# Mutations in a minibinder against O-acyl-ADP-ribose deacylase 1

Target, O-acyl-ADP-ribose deacylase 1: MSAGIAAIFKKKFGGVQELLNQHKKTGDVAILKRETRYIYYLISKNKYFHKPTYDNLRKSLEAMKIHCLNNAVTHISMPKIGCGLDRLDWKKVSTMLEEVFEDTNIHITVYTL

Starting binder, 63 residues: MTLTIPSGPEAGRAYERMTRLAERIRAALGLADDEPQEIVGSPNGPEDVERFLDLLEEEAEAQ

Predicted complex (target, then binder):
């Protein structure tokens, strides 16, 4: 019973174990490299305390920015982040994206419905 | 920096695929569905996003 659907997916998708082995916490970013591409998994919420997710999201974005600059990433594609069940205000999130990345030449593409 | 928000059915499909992949990874990590964890990729350009997602989804489905 302890080995459910998640455990089966974890066995088949090596990326899950790779993310777990990084031991990242709220306010950081876990990173997978596949071929010439990076996948950033932003860790923006602490399960035990409901802190404002804007602060943690900004920290994760700053960690991602640093990795992008160190690895010559020039284009980032993302969904409209933060707007799921916690319903962060997209106007605030987009302003945060602009502020965090303003001193870079990175192109950000945001996908939404 | 430059911020672009494409419109149209292709952009919507890319959004749906990204969010579905994020949900599968969150489930595998043991996180609740209502916790905001986001996947951001660095594809080689907008035209590469669909192929990038194809590769990740194929990796996730391999047996």

All structures and binding outcomes here are computed predictions, with no experimental measurement behind them.

## Trial 1: L29M/E38Y

Introducing L29M/E38Y is predicted to improve binding over the starting design. In binder helix 1, M29 keeps the leucine's contacts with target L20 and Y41 and also reaches V16 and L19. In binder strand 2, Y38 retains the glutamate's hydrogen bonds to the backbone of target L42 and G82 and stays against I81. Both side chains plausibly suit these largely nonpolar surroundings, though their contributions are not separated. The double mutant becomes the reference, the best design so far, on which the next trial builds.

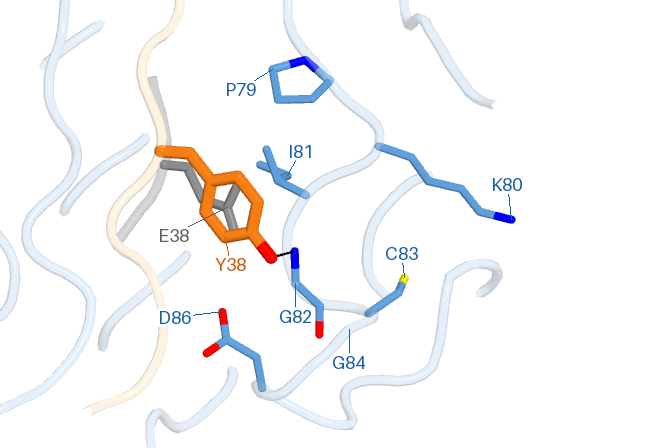
E38Y near target I81, G82 and D86, with the old side chain in gray, the new one in orange and target residues in blue. These views use one predicted model apiece and draw its polar contacts as dashes; the text goes by what most predictions agree on, which may be fewer bonds.

## Trial 2: G41H

The predicted consequence of G41H is weaker binding. G41, in binder strand 2, forms a backbone hydrogen bond with target S77. Histidine loses that bond and only grazes target Y38, H75 and I76, suggesting that its polar ring is poorly accommodated and disturbs the strand pairing. The reference keeps glycine.

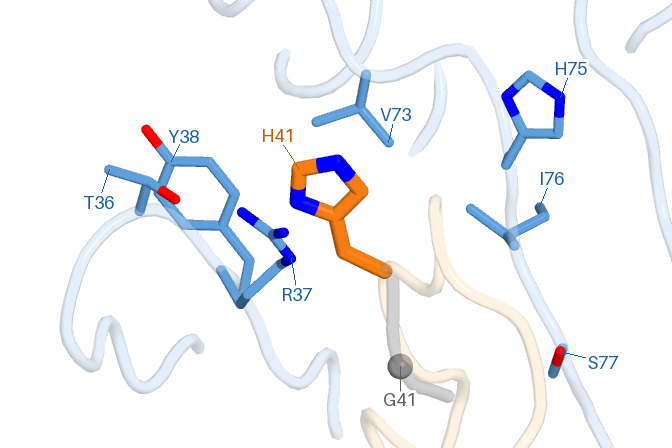
G41H with target Y38, H75, I76 and S77.

## Trial 3: S42I/E59L

S42I/E59L likely disfavors complex formation in the model. I42, at the end of binder strand 2, adds contacts with target Y38, Y40 and H75, but cannot reproduce the serine's side-chain hydrogen bond to the Y38 backbone. In binder helix 2, L59 gives up the salt bridge to target R34 and lies against target G15 and L32. Either polar loss could outweigh the added packing, and neither mutation is kept.

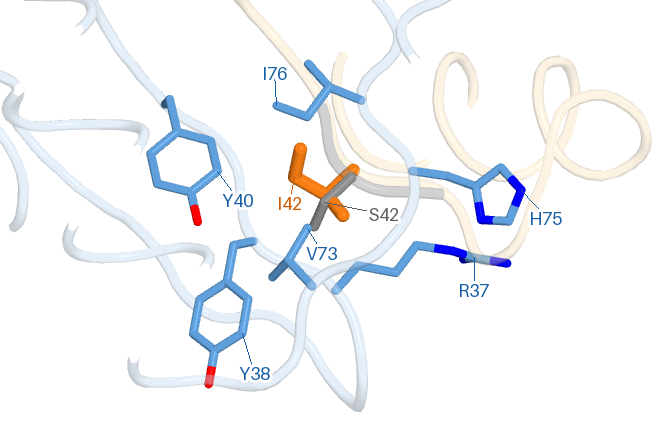
S42I with target Y38, Y40, V73 and H75.

## Trial 4: P36R/Q37V

With P36R/Q37V, the computed verdict is improved binding. P36, at the start of binder strand 2, hardly engages the target, whereas R36 forms a backbone hydrogen bond with target S44 and a salt bridge with D86. V37 keeps the contact with target Y41 but loses I43, and nearby binder D34 gains a backbone bond to target N46. Proline lacks an amide hydrogen and valine favors strands, so the pair may help extend the backbone pairing. Both mutations join the reference.

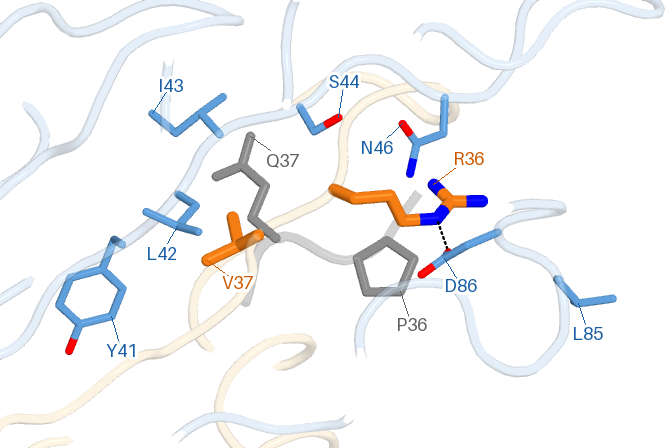
P36R/Q37V with target Y41, S44, N46 and D86.

## Trial 5: M1E/S42W

The expected result of M1E/S42W is weakened binding. At the binder's N-terminus, E1 loses the methionine's packing against target E98 and F101 and its backbone bond to T104, bonding to H107 instead. W42 touches target I39 but loses both the backbone and side-chain hydrogen bonds to target Y38. Binder T2 also loses its backbone bond to target I106. Pairing thus appears to fray in both binder strands, and the reference is unchanged.

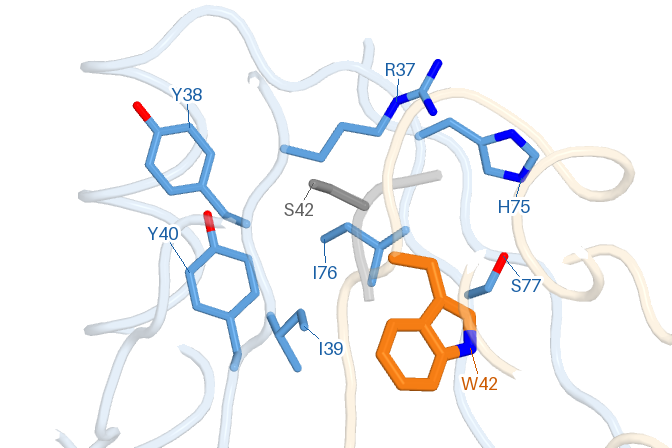
S42W with target Y38, I39 and H75.

## Trial 6: M29V

M29V likely leaves complex formation about the same in the model. In the current reference, binder M29 rests against target L19 and L20, and the shorter valine reaches both. This patch seems to need a nonpolar partner rather than methionine specifically. With no gain, M29 stays.

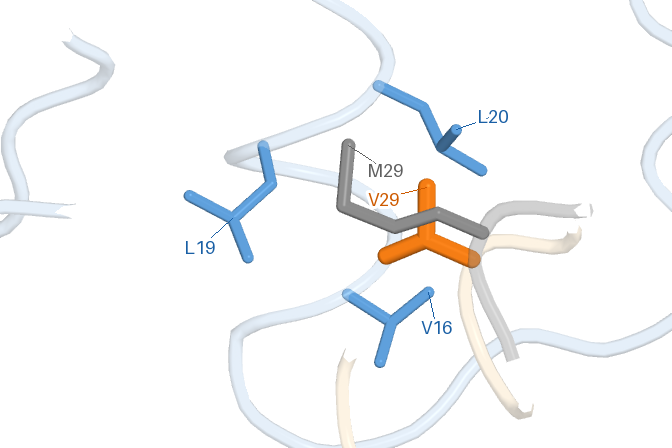
M29V with target V16, L19 and L20.

## Trial 7: P43A/F52L

If P43A/F52L is introduced, the prediction is stronger binding. In the loop after binder strand 2, A43 replaces the proline's packing against target I76 and S77 with hydrogen bonds from its backbone to H75 and S77. In helix 2, L52 contacts target R37 and I39, as the phenylalanine does. Freeing a backbone amide is a plausible source of the gain, but neither mutation is tested alone. Both are carried forward.

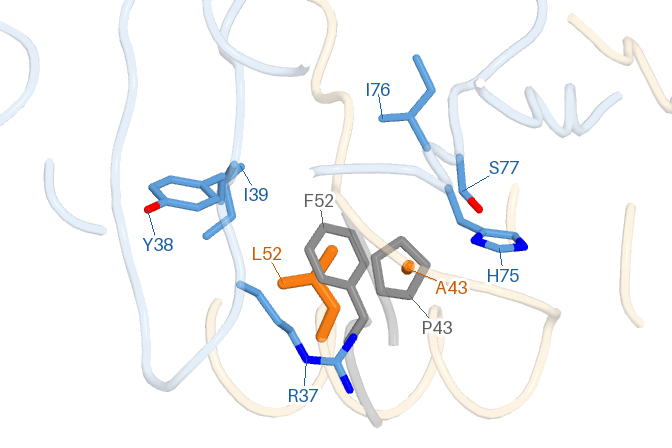
P43A/F52L with target R37, I39, H75 and S77.

## Trial 8: A14L/D48E

The modelled consequence of A14L/D48E is strengthened binding. L14, in binder helix 1, presents a larger nonpolar side chain to target Y111, while binder A11 loses contact with that ring. E48, in helix 2, preserves the salt bridge to target R37 and now also packs against it. Both longer side chains may fit existing partners more closely, and the pair enters the reference.

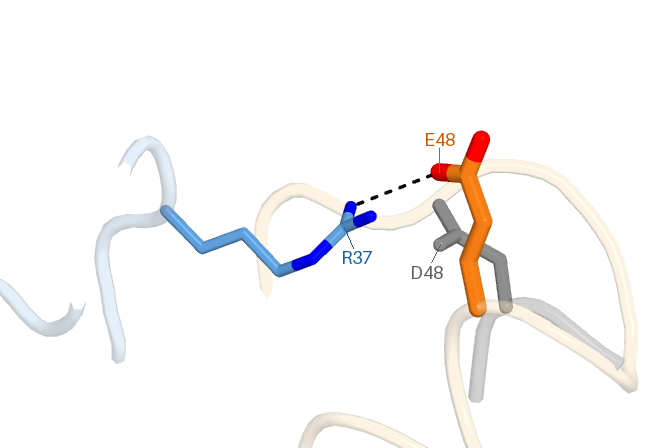
D48E with target R37.

## Trial 9: N44S

N44S is expected to leave complex formation essentially unaffected. Asparagine and serine at this binder loop position both touch target H75, so the contact apparently does not depend on the amide group. The reference retains N44.

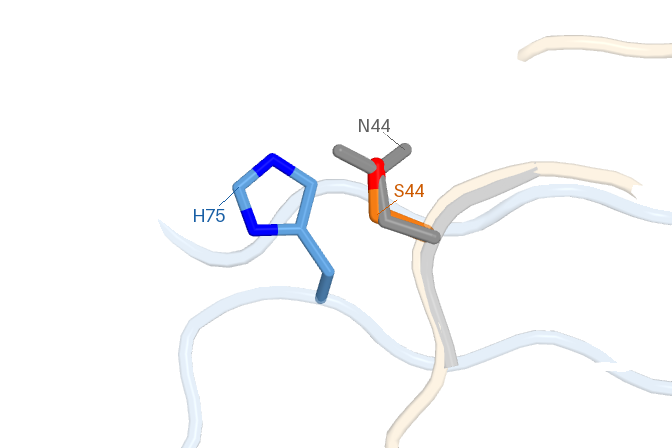
N44S with target H75.

## Trial 10: G41L

Introducing G41L improves predicted binding. Binder L41 keeps the glycine's backbone bond to target S77 and adds packing against target I39. Histidine at this position, tried on an earlier reference, loses that bond. Together the results suggest that there is room for a side chain, provided it suits the nonpolar neighbor and leaves the strand paired. L41 is carried forward.

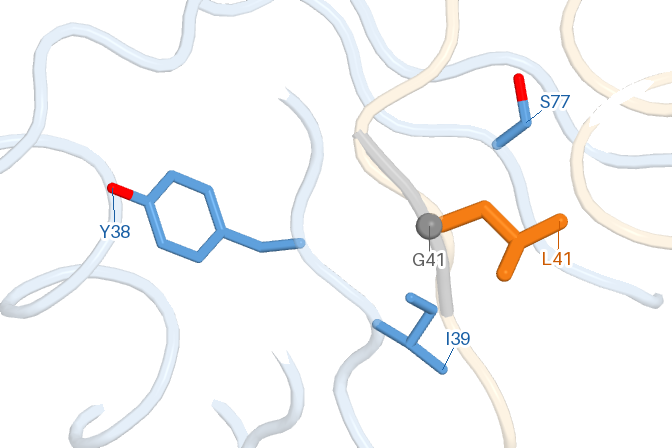
G41L with target Y38, I39 and S77.

## Trial 11: N44D/L56A

The computed effect of N44D/L56A is roughly preserved binding. Binder D44 still touches target H75, consistent with the tolerance seen for serine. In helix 2, A56 gives up most of the leucine's contact with target I39. That contact may be dispensable, or small gains elsewhere, such as binder I25 reaching target L19, may offset it. The reference is unchanged.

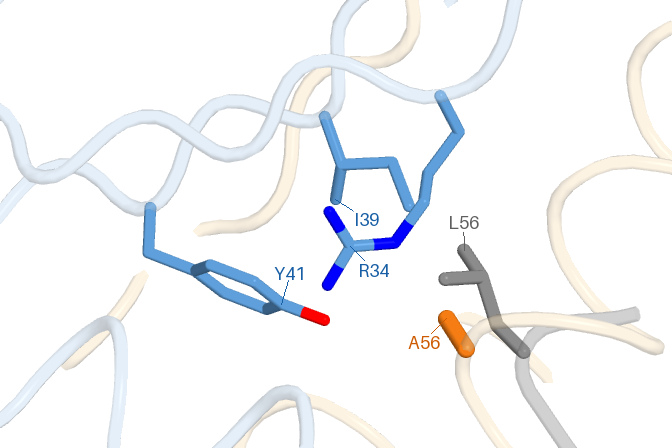
L56A with target R34, I39 and Y41.

## Trial 12: M18W/E59W

M18W/E59W is predicted to disfavor complex formation. W18, in binder helix 1, retains contacts with target M78, P79 and Y111 and adds S77, but binder G12 loses its backbone bond to target T112. W59 touches target K12, forfeiting the salt bridge to R34 and a backbone bond to target G14. As with E59L, loss of the salt bridge accompanies a poorer result, although crowding by W18 could also contribute. Neither mutation is kept.

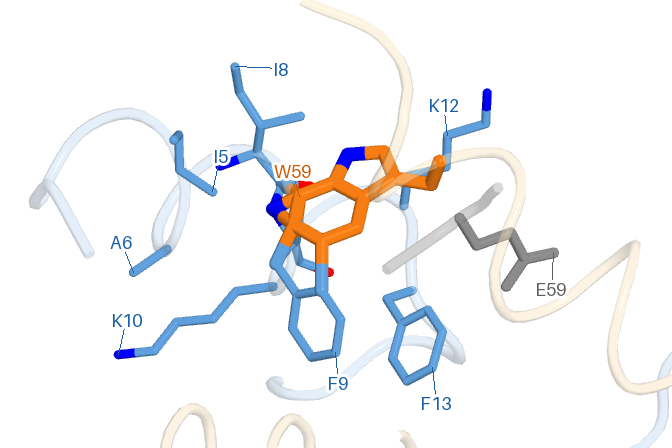
E59W with target F9, K12 and F13.

## Trial 13: T4N/I5Y

With T4N/I5Y, the predicted verdict is little change in binding. N4, in binder strand 1, preserves the backbone bonds to target I108 and V110. In the following loop, Y5 keeps the contact with target V110 and adds packing and a hydrogen bond with W90. Losses elsewhere, including the bond between binder D34 and target N46, may cancel this addition. The reference stands.

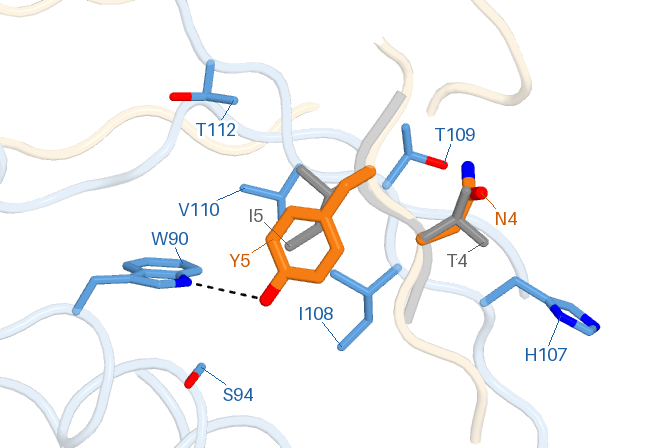
T4N/I5Y with target W90, I108 and V110.

## Trial 14: M1T/A11T

The expected consequence of M1T/A11T is largely preserved binding. Unlike glutamate, threonine at binder position 1 keeps the contact with target F101 and the backbone bond to T104. It loses target E98 but hydrogen-bonds to the I106 backbone. In helix 1, T11 bonds to the backbone of target T112, which alanine scarcely reaches. These new bonds bring no net gain, and the pair is not adopted.

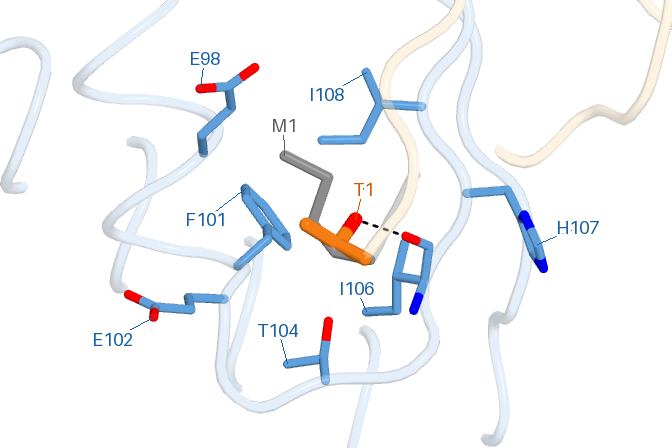
M1T with target E98, F101, T104 and I106.

## Trial 15: A11L/R36F

A11L/R36F likely makes little difference to modelled complex formation. Binder L11 gains contact with target Y111, while binder P6 loses it. F36 gives up the salt bridge to target D86 but keeps the backbone bond to S44 and lies against N46, L85 and D86. Because arginine and phenylalanine share that bond and proline lacks it, backbone pairing may matter more here than charge. The reference keeps A11 and R36.

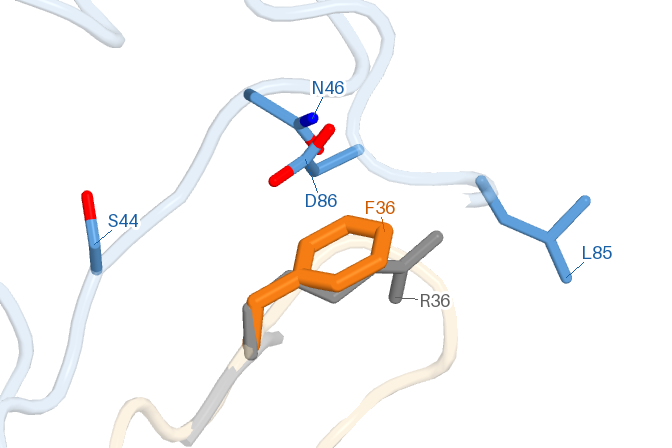
R36F with target S44, N46, L85 and D86.

## Trial 16: I25V/I39L

If I25V/I39L is introduced, predicted binding stays about the same. V25, in binder helix 1, maintains the contact with target Y41. L39, in strand 2, also still touches that tyrosine, though it loses target I39 and P79. These conservative exchanges seem tolerated, and neither is carried forward.

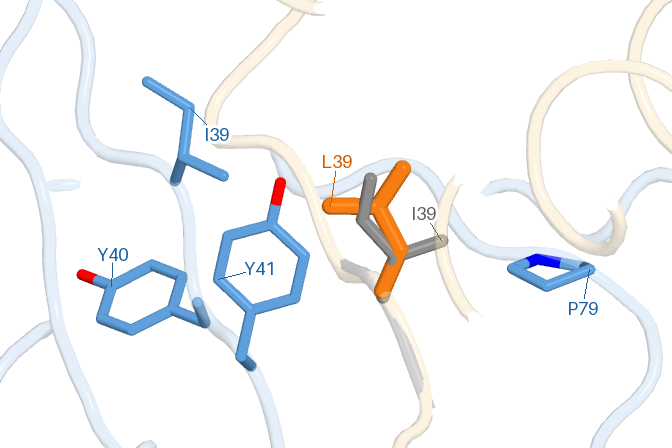
Binder I39L with target I39, Y41 and P79.

## Final design and target preferences

The best design is the reference from trial 10, carrying A14L/L29M/P36R/Q37V/E38Y/G41L/P43A/D48E/F52L. Its predicted binding is far better than that of the starting design, and its interface is modelled with confidence.

Final sequence: MTLTIPSGPEAGRLYERMTRLAERIRAAMGLADDERVYIVLSANGPEEVERLLDLLEEEAEAQ

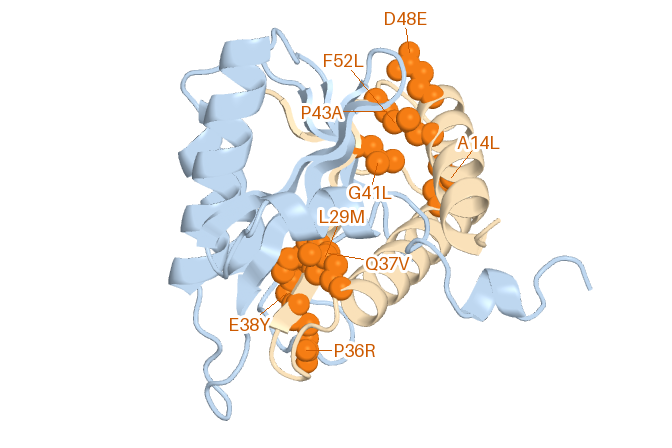
The final complex, with the target in pale blue, the binder in pale orange and side chains that differ from the start as orange spheres.

The predictions favor, above all, continuous backbone pairing. Binder residues 1–4 pair with target T104, I106, I108 and V110. Binder residues 34–43 bond to target N46, S44, L42, Y40 and Y38, and to S77 and H75 on the other side. Both proline replacements, at binder positions 36 and 43, add backbone bonds in pairs that improve predicted binding.

Around these strands, the models favor nonpolar or aromatic side chains. Binder L14, Y15 and M18 cover target Y111, with the last two also reaching P79. Binder methionine or valine at 29 meets target L19 and L20. In strand 2, V37 contacts target Y41, Y38 meets target L57 and I81, V40 reaches target M64 and M78, and L41 lies against target I39.

The favored polar residues are a small hydrogen-bonding serine at binder position 42 and glutamates at 48 and 59, facing target R37 and R34, although each is varied only alongside another mutation. Binder position 44 tolerates several small polar residues, and position 36 accepts arginine or phenylalanine.

The predictions argue against histidine at binder position 41 and, from paired mutations only, against bulky nonpolar residues at 42 or 59, glutamate at 1 and tryptophan at 18. Added packing appears most useful where it leaves the backbone pairing intact.